# Mutating an antibody Fv against a bacterial Hit family protein

The target is a bacterial Hit family protein: MENCVFCKIINNEIPSEKLYEDEDFIVIKDINPVAPIHLLVIYKKHVPVIHELSEDDQRRFWKIFNIIKKLSEELNFKEYRIVQNNGKQAGQEIPHIHFHVIAGRKFGKIG

The starting Fv, with heavy (HC) and light (LC) chains each numbered sequentially: VH: EVQLVQSGAEVKKPGASVKVSCKASGYTFTFYSISWVRQAPGQRLEWMGYIDLEDGITKYNEKFTGRVTITRDTSASTAYMELSSLRSEDTAVYYCARSKILRGPSYGSEFAYWGQGTLVTVSS VL: DIQMTQSPSSLSASVGDRVTITCRASQDIRNRLNWYQQKPGKAPKLLLYYASKLQSGVPSRFSGSGSGTDYTLTISSLQPEDFATYFCQQAYSAPSTFGGGTKVEIK

Backbone model:
């Protein structure tokens, strides 16, 4: 429980429109989008950073690309960037593993 | 174009079973869920259950516990609903409807796409 | 199970009238409320989802509002093709449940 906004969304304590949910992941729209399409693929277990994932946790991530493929078909976008910010210096604002999927405009260089 | 085409009308006797099919086209079948919803004459719509078409996980309305089975055949892009131990009260139009893959507590979402409906008549 | 109470059960209206239909849930459903139109012998047609979002292809005279337990469908200027039965649906918690319907008839 705790003060994690993603945990509250996962537990339906904060209203959100979920675009996808299975046993391990949810997908929502970012409330402060940086592109016409800006999705958050959120791991349902509260793990703050990659190096704290157990091997069992890591095995659950096999379906990430399939989830993104589904949303790309549903929302009709074909070109996108997938970003996982691991740690504050890398731009992580919420210490709960999630992937940004952004699309619908031209993007600059990485870094 | 997204289409859901259901099998034809059925007439059954009490105690029998019925299996209704729902063939999907115009989209990637396993990227969505299917729910089954029925409507008895003059009555409200009634949600029967949900299936995630990728992994086959189901959720049923407890009202139908033990009588409803929802399955799919991904190679045929077809979902099925089987209702057993039929009673006269099961006379209804049965619909399949596509929704997002969502797990509890909701199991599904809004229904933007519906099959044409299958009338099942249960009479002695 | 979440009970959905819809009112009125029927109403008579003229072309051009503003029509309001309400739906009450037995508990907070966090805007997970959808509206459907159904004509005799046809499958339901989605009008609005997530309480107020207009489905693609649905005319803008249809709008939705509300939150918590109380939700409203409004038709701002009734057209001849709008004579039908309207249902709400909560999609917050399984089993998903529907209102009893509101039949909109020509006066």
């Amino acid at each position: 429980m705790e003060n994690c906004v993603f945990c509250k969304i996962i537990n339906n304590e904060i209203p959100s429109e979920k675009l996808y949910e299975d046993e391990d992941f949810i997908v929502i729209k970012d409330i402060n989008p940086v592109a016409p399409i800006h999705l958050l693929v959120i791991y349902k277990k509260h793990v703050p950073v990659i190096h704290e994932l157990s091997e069992d946790d890591q095995r659950r991530f096999w379906k990430i690309f399939n989830i993104i493929k589904k949303l790309s078909e549903e929302l009709n976008f074909k070109e996108y960037r997938i970003v996982q910010n691991n740690g504050k210096q890398a731009g992580q604002e919420i210490p709960h593993i999630h992937f940004h999927v952004i699309a619908g405009r031209k993007f600059g260089k990485i870094g | 174009e997204v289409q859901l085409v259901q099998s034809g009308a059925e007439v059954k006797k009490p105690g029998a079973s019925v299996k209704v099919s729902c063939k999907a086209s115009g989209y990637t079948f396993t990227f969505y869920s299917i729910s089954w919803v029925r409507q008895a004459p003059g009555q409200r719509l009634e949600w029967m259950g949900y299936i995630d078409l990728e992994d086959g996980i189901t959720k049923y309305n407890e009202k139908f516990t033990g009588r409803v089975t929802i399955t799919r055949d991904t190679s045929a892009s077809t979902a099925y609903m089987e209702l057993s131990s039929l009673r006269s009260e099961d006379t209804a139009v049965y619909y399949c409807a596509r929704s997002k893959i969502l797990r509890g507590p909701s199991y599904g979402s809004e229904f933007a796409y519906w099959g044409q409906g299958t009338l099942v008549t249960v009479s002695s | 199970d979440i009970q959905m109470t819809q009112s009125p059960s029927s109403l008579s209206a003229s072309v051009g009238d503003r029509v309001t239909i309400t739906c009450r849930a037995s508990q907070d459903i966090r805007n997970r409320l959808n509206w459907y139109q159904q004509k005799p012998g046809k499958a339901p047609k989605l009008l609005l989802y997530y309480a107020s979002k207009l489905q693609s292809g649905v005319p803008s005279r249809f709008s939705g509002s509300g939150s918590g337990t109380d939700y409203t469908l409004t038709i701002s200027s009734l057209q001849p093709e709008d004579f039908a039965t309207y249902f709400c649906q909560q999609a917050y918690s399984a089993p998903s449940t529907f209102g009893g319907g509101t039949k909109v008839e020509i006066k």

All structures and binding effects here are computed estimates, and none has been tested experimentally.

## Trial 1: LC Y50D

Following LC Y50D, the Fv is predicted to bind far less tightly than the baseline, which is the starting design. LC Tyr50, in CDR-L2, hydrogen bonds to the backbone of target Ser16 and packs against Ser16 and Glu17. With aspartate there, the model finds no reliable binding mode. In this pose, the likely problem is losing the ring's packing while bringing a negative charge near Glu17.

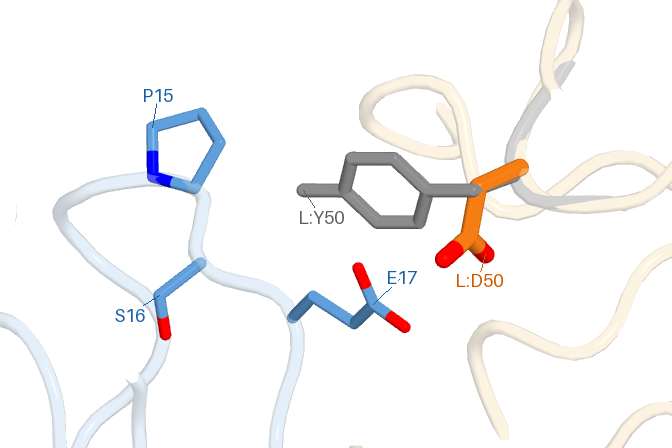
LC Y50D laid onto the earlier pose beside target Pro15, Ser16 and Glu17, with the old side chain gray, the new one orange and target residues blue. The close-ups each come from a single predicted structure, whose polar contacts are dashed; the text counts only contacts that most of the models share.

## Trial 2: HC L102I and HC Y107M

The HC L102I and Y107M mutations leave predicted affinity about where it was. Both sit in CDR-H3. HC Leu102 lies against target Lys18, Tyr20 and Glu21, and isoleucine keeps the first two while giving up Glu21. Neither tyrosine nor methionine at HC 107 touches the target consistently. A similarly sized aliphatic side chain seems acceptable at HC 102, but the baseline stays.

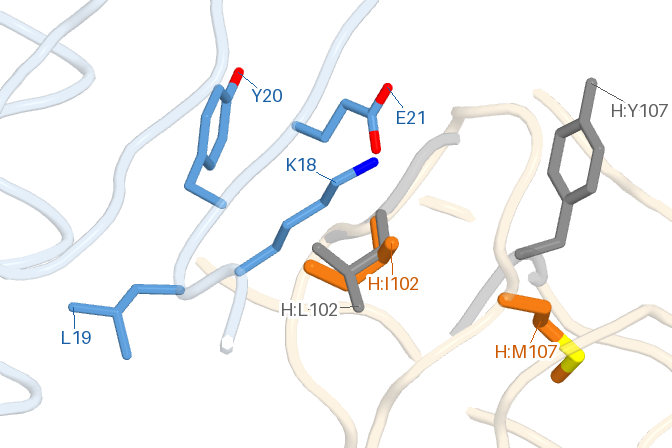
HC L102I and Y107M, with target Lys18, Leu19, Tyr20 and Glu21.

## Trial 3: HC L102F and LC Y92F

Following HC L102F and LC Y92F, the modeled complex is much less stable. HC Leu102 fits against the target strand around Tyr20, while LC Tyr92, in CDR-L3, only grazes target Asn12. The variant cannot be placed with confidence. A rigid ring may be too bulky at HC 102, though the lost LC hydroxyl could also contribute. Neither mutation is kept.

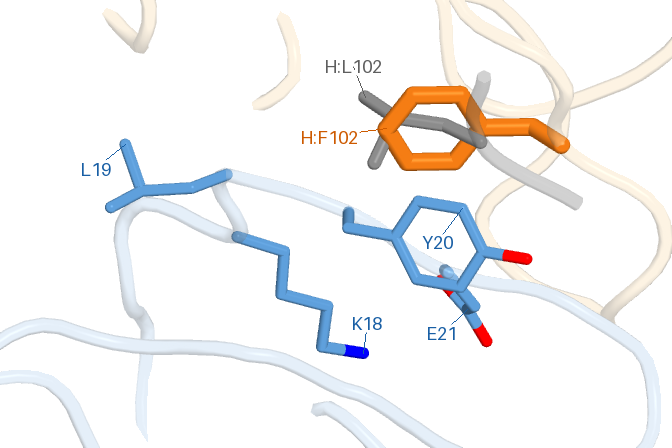
HC L102F, with target Lys18, Leu19, Tyr20 and Glu21.

## Trial 4: LC Y50P

As far as predicted binding goes, LC Y50P is strongly detrimental. Proline cannot reproduce the tyrosine's hydrogen bond to target Ser16, offers less surface to Ser16 and Glu17, and may distort CDR-L2. No convincing complex emerges, which again suggests that the starting pose leans on this tyrosine. The baseline stands.

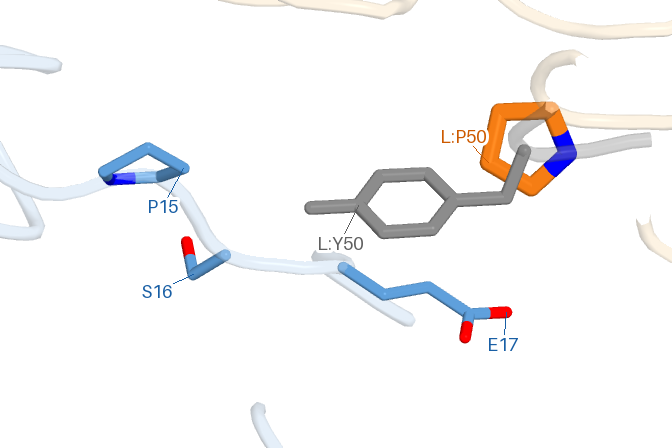
LC Y50P, with target Pro15, Ser16 and Glu17.

## Trial 5: HC E54N and LC Y50M

The Fv with HC E54N and LC Y50M is predicted to underperform the baseline by a wide margin. HC Glu54, in CDR-H2, hydrogen bonds to target Asn66, and asparagine is shorter and uncharged. Methionine at LC 50 is hydrophobic but lacks the tyrosine's ring and hydroxyl. The variant's placement is too uncertain to read new contacts from. Given the earlier LC 50 results, that change might suffice to explain the loss, but the two effects cannot be separated. Both are dropped.

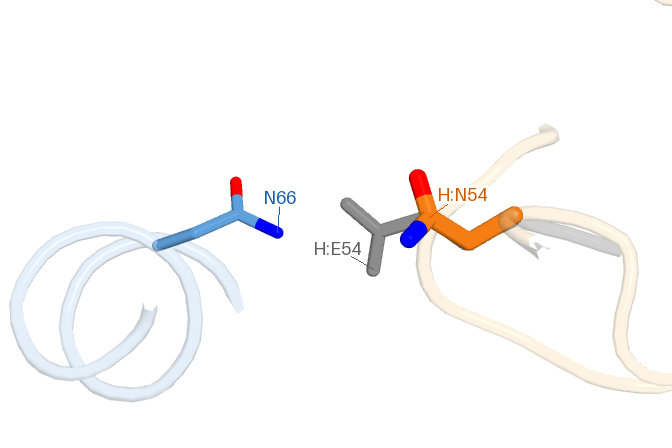
HC E54N laid onto the earlier pose, with target Asn66.

## Trial 6: HC G104D

Following HC G104D, the Fv is expected to bind much less tightly. HC Gly104, in CDR-H3, just brushes target Glu21, and the aspartate variant has no dependable pose. A carboxylate beside Glu21 would plausibly be repelled, and the loop may also need glycine's small size or backbone freedom. Glycine stays.

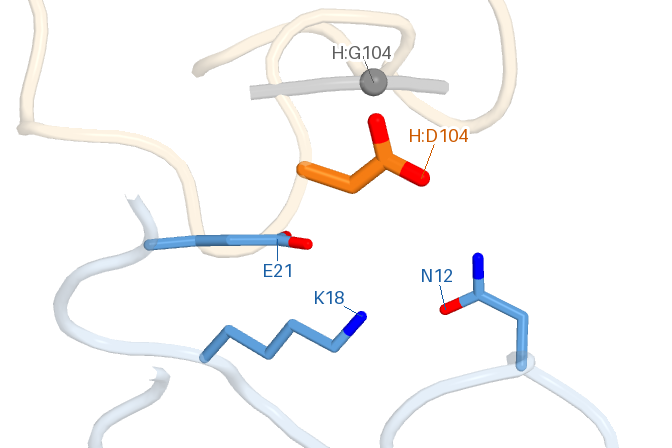
HC G104D laid onto the earlier pose, with target Asn12, Lys18 and Glu21.

## Trial 7: HC Y107M and LC Q55E

The HC Y107M and LC Q55E mutations greatly boost predicted affinity. Neither HC 107 nor LC 55, in CDR-L2, makes a steady target contact before or after, so direct contacts do not explain the gain.

What changes is the pose. HC Tyr32 gains a hydrogen bond to target Glu74, and HC Ile101 now packs on target Lys18 and Leu19. Meanwhile, HC Thr28 loses its hydrogen bonding to target Glu73, and HC Phe31 leaves target Lys69. The mutations may act indirectly, through the way the loops sit. Y107M was also in the neutral pair of trial 2, but Q55E has not been tried alone, so the credit belongs to the pair. This is the new baseline.

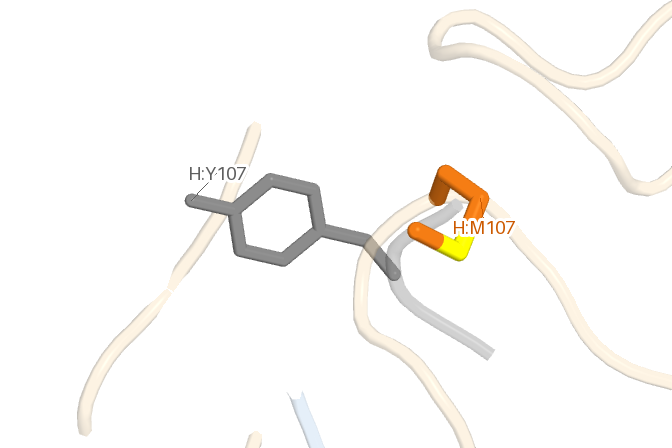
HC Y107M, with the old binder laid onto the new pose and no target residue close enough to draw.

## Trial 8: HC I101Q and LC R32Y

Following HC I101Q and LC R32Y, the complex is predicted to be far less stable. HC Ile101, in CDR-H3, covers the target from Lys18 through Glu21. Glutamine retains only the Leu19 packing and adds a hydrogen bond to Glu17. LC Arg32, in CDR-L1, forms a salt bridge with target Glu21, although it sits near the like-charged target Lys44. Tyrosine instead packs on Asn12 and Glu21 and hydrogen bonds to Lys18 and Glu21.

Nearby, HC Arg103 slips off target Tyr20 and Asp22 while HC Met107 moves onto Glu21 and Asp22. The new contacts apparently fail to repay the lost hydrophobic cover and salt bridge, and neither mutation is retained.

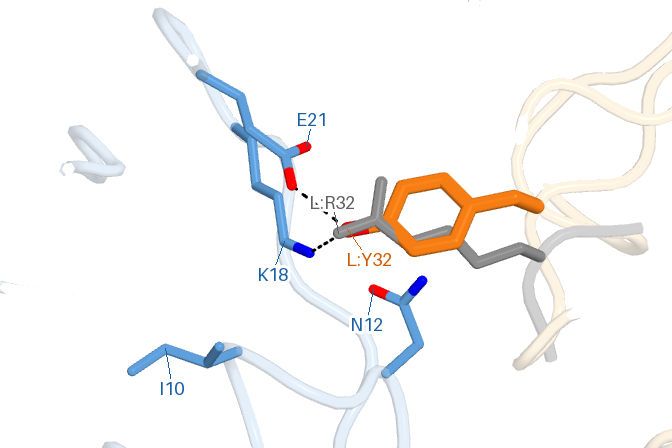
LC R32Y, with target Ile10, Asn12, Lys18 and Glu21.

## Trial 9: HC L102I, HC S106G and LC Y50D

As far as modeled binding goes, combining HC L102I, HC S106G and LC Y50D is beneficial. HC Ile102 keeps the leucine's backbone hydrogen bonds to target Leu19 and Glu21 and its packing on Tyr20, but no longer reaches Leu71 or Glu74. Glycine at HC 106, also in CDR-H3, gives up the serine's hydrogen bond to target Glu23. Elsewhere, HC Arg103 gains a salt bridge to target Glu21, HC Met107 settles on Glu21 and Asp22, and HC Glu54 loses its bond to target Asn66.

Compare LC 50 with trial 1. In the shifted pose, the tyrosine rests on target Asn12 and Lys18 instead of Ser16 and Glu17, and aspartate forms a salt bridge with Lys18. The change of neighbors probably explains why the same mutation is now accommodated, though its share of the gain is unknown. All three enter the baseline.

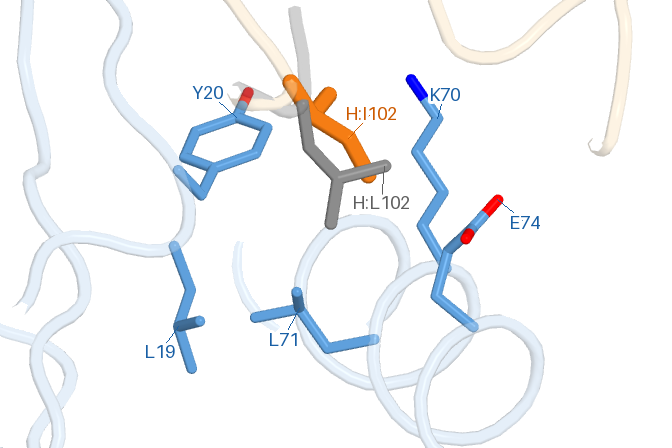
HC L102I, with target Leu19, Tyr20, Lys70, Leu71 and Glu74.

## Trial 10: HC F31Q

The Fv with HC F31Q falls far short of the baseline in predicted binding. HC Phe31, in CDR-H1, lies across Lys70, Glu73 and Glu74 on the target helix. Glutamine packs only on Lys70 and hydrogen bonds to its backbone. These target residues are charged, but their side chains have aliphatic stems, which a broad ring probably covers better than a narrow amide. Phenylalanine stays.

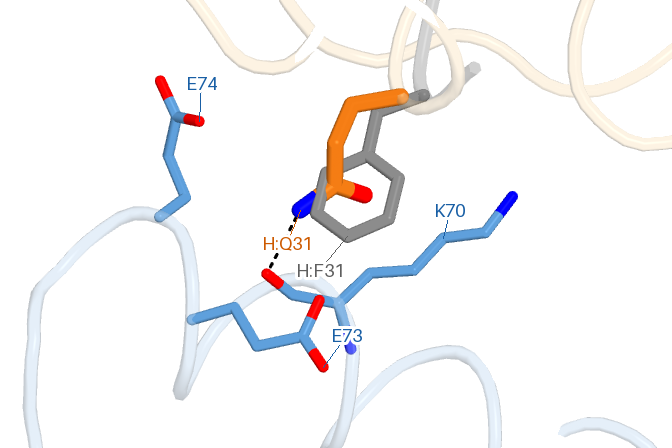
HC F31Q, with target Lys70, Glu73 and Glu74.

## Trial 11: LC K53L

Following LC K53L, the Fv is predicted to bind more tightly. LC Lys53, in CDR-L2, began with a salt bridge to target Glu17. In the current baseline it instead packs on Pro15, hydrogen bonds to the Ser16 backbone and sits close to the positive target Lys18. Leucine gives up the hydrogen bond but packs on both Pro15 and Glu17, and HC Ile102 picks up target Lys70. Less charge repulsion and more nonpolar contact are the likely reasons for the gain. The mutation joins the baseline.

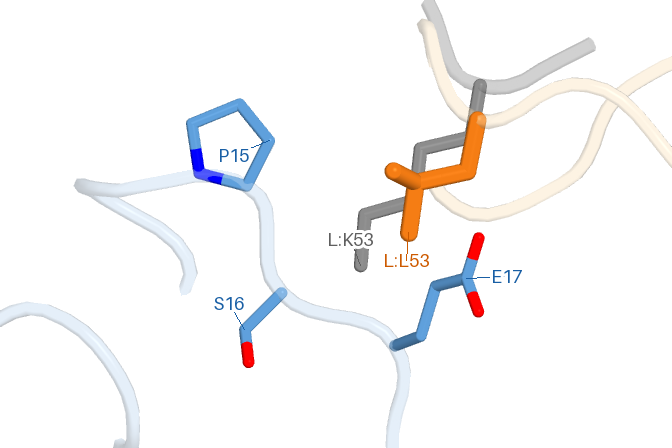
LC K53L, with target Pro15, Ser16 and Glu17.

## Trial 12: HC F31N and LC Y49H

The HC F31N and LC Y49H mutations severely compromise predicted affinity. Where HC Phe31 spans target Lys70, Glu73 and Glu74, asparagine only skims Lys70 and Glu73. At framework position LC 49, histidine turns the tyrosine's faint contact with target Glu17 into a hydrogen bond. However, HC Ile101 loses its packing on target Lys18, Leu19 and Tyr20, and HC Arg103 ends up near the like-charged target Lys70. The result fits the need for a ring suggested by trial 10, although Y49H may share the blame. Both are discarded.

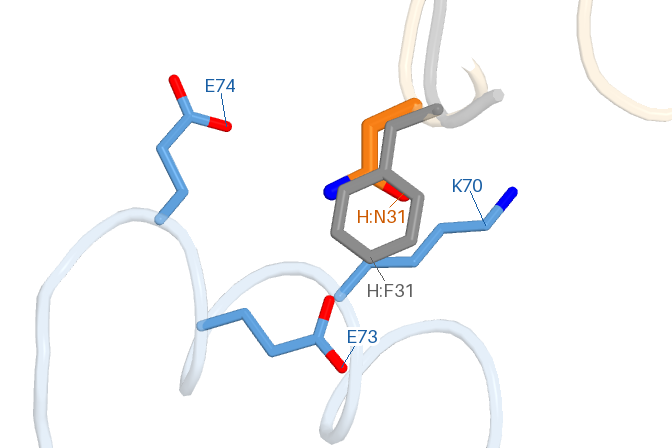
HC F31N, with target Lys70, Glu73 and Glu74.

## Trial 13: LC N31Q

Following LC N31Q, the modeled complex is about equally stable. LC Asn31, in CDR-L1, hydrogen bonds to the backbone of target Asn12, while the longer glutamine makes only glancing contact with Asn11 and Asn12. That hydrogen bond therefore seems to contribute little. The baseline keeps asparagine.

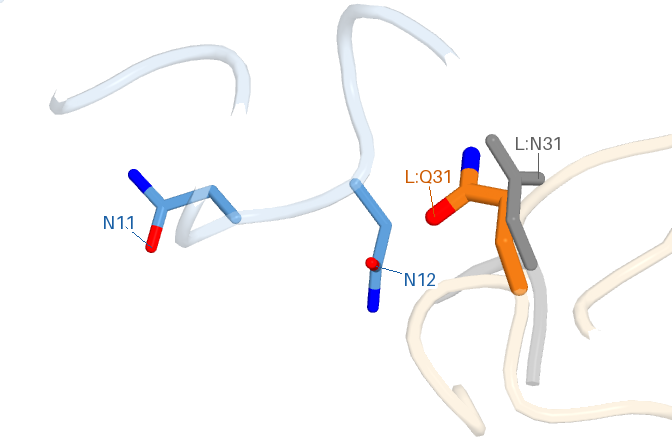
LC N31Q, with target Asn11 and Asn12.

## Trial 14: HC I101V, HC I102Q and LC Y49H

For predicted binding, the combination of HC I101V, HC I102Q and LC Y49H is highly detrimental. HC Ile101 packs on target Lys18, Leu19 and Tyr20, but the smaller valine reaches only Leu19. Glutamine at HC 102 preserves the Tyr20 packing and the backbone hydrogen bond to Glu21 while losing target Lys70. LC His49 again hydrogen bonds to target Glu17. Thinner hydrophobic packing by CDR-H3 is a plausible cause, though no single mutation is isolated. None is kept.

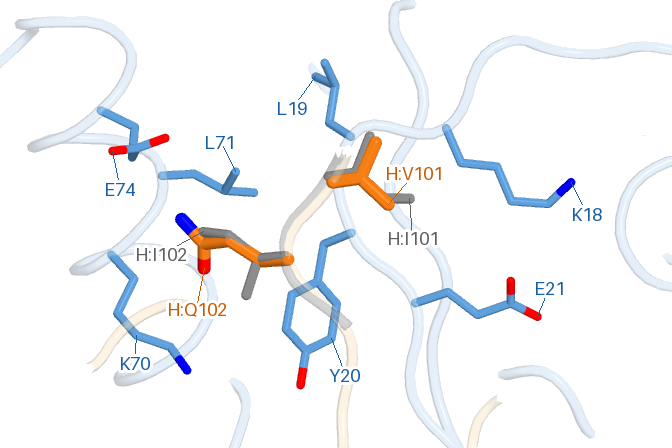
HC I102Q and I101V, with target Lys18 through Glu21, Lys70, Leu71 and Glu74.

## The best design and what the target wants

The best design comes from trial 11 and is predicted to bind far better than the start, with a confidently modeled interface. It carries HC L102I, S106G and Y107M, plus LC Y50D, K53L and Q55E.

Its sequence is: VH: EVQLVQSGAEVKKPGASVKVSCKASGYTFTFYSISWVRQAPGQRLEWMGYIDLEDGITKYNEKFTGRVTITRDTSASTAYMELSSLRSEDTAVYYCARSKIIRGPGMGSEFAYWGQGTLVTVSS VL: DIQMTQSPSSLSASVGDRVTITCRASQDIRNRLNWYQQKPGKAPKLLLYDASLLESGVPSRFSGSGSGTDYTLTISSLQPEDFATYFCQQAYSAPSTFGGGTKVEIK

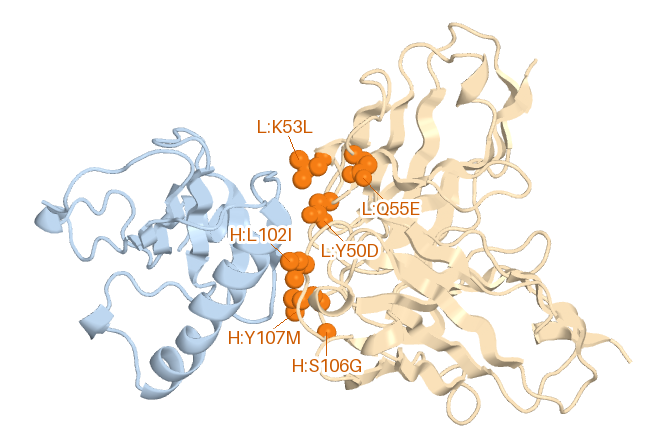
The final complex, with the target pale blue, the binder pale orange and side chains that differ from the start as orange spheres.

Along target Lys18 through Glu23, the predictions favor a close-fitting CDR-H3. That means isoleucine at HC 101 and leucine or isoleucine at HC 102 for packing, arginine at HC 103 for a salt bridge to Glu21, and glycine at HC 104. The backbones of HC 102 and 104 hydrogen bond to Glu21, and HC Met107 covers Glu21 through Glu23.

On the target helix, they favor the ring of HC Phe31 over Lys70, Glu73 and Glu74, supported by HC Tyr32 bonding to Glu74 and HC Glu54 pairing with Lys70. At the target loop, nonpolar LC Leu53 suits Pro15 and Glu17, while LC Arg30 and Asn31 hydrogen bond to Asn12. The choice at LC 50 appears to depend on pose: tyrosine beside Ser16 and Glu17, with aspartate an option when facing Lys18, although that salt bridge is not among the final model's contacts.

The predictions argue against amides at HC 31, an acid at HC 104 and a positive charge near target Lys18. Less certainly, because these changes came with others, they disfavor a smaller or polar side chain at HC 101, an aromatic or polar one at HC 102, tyrosine at LC 32 and histidine at LC 49. Here, trading broad packing for a new hydrogen bond is repeatedly predicted to be a poor exchange.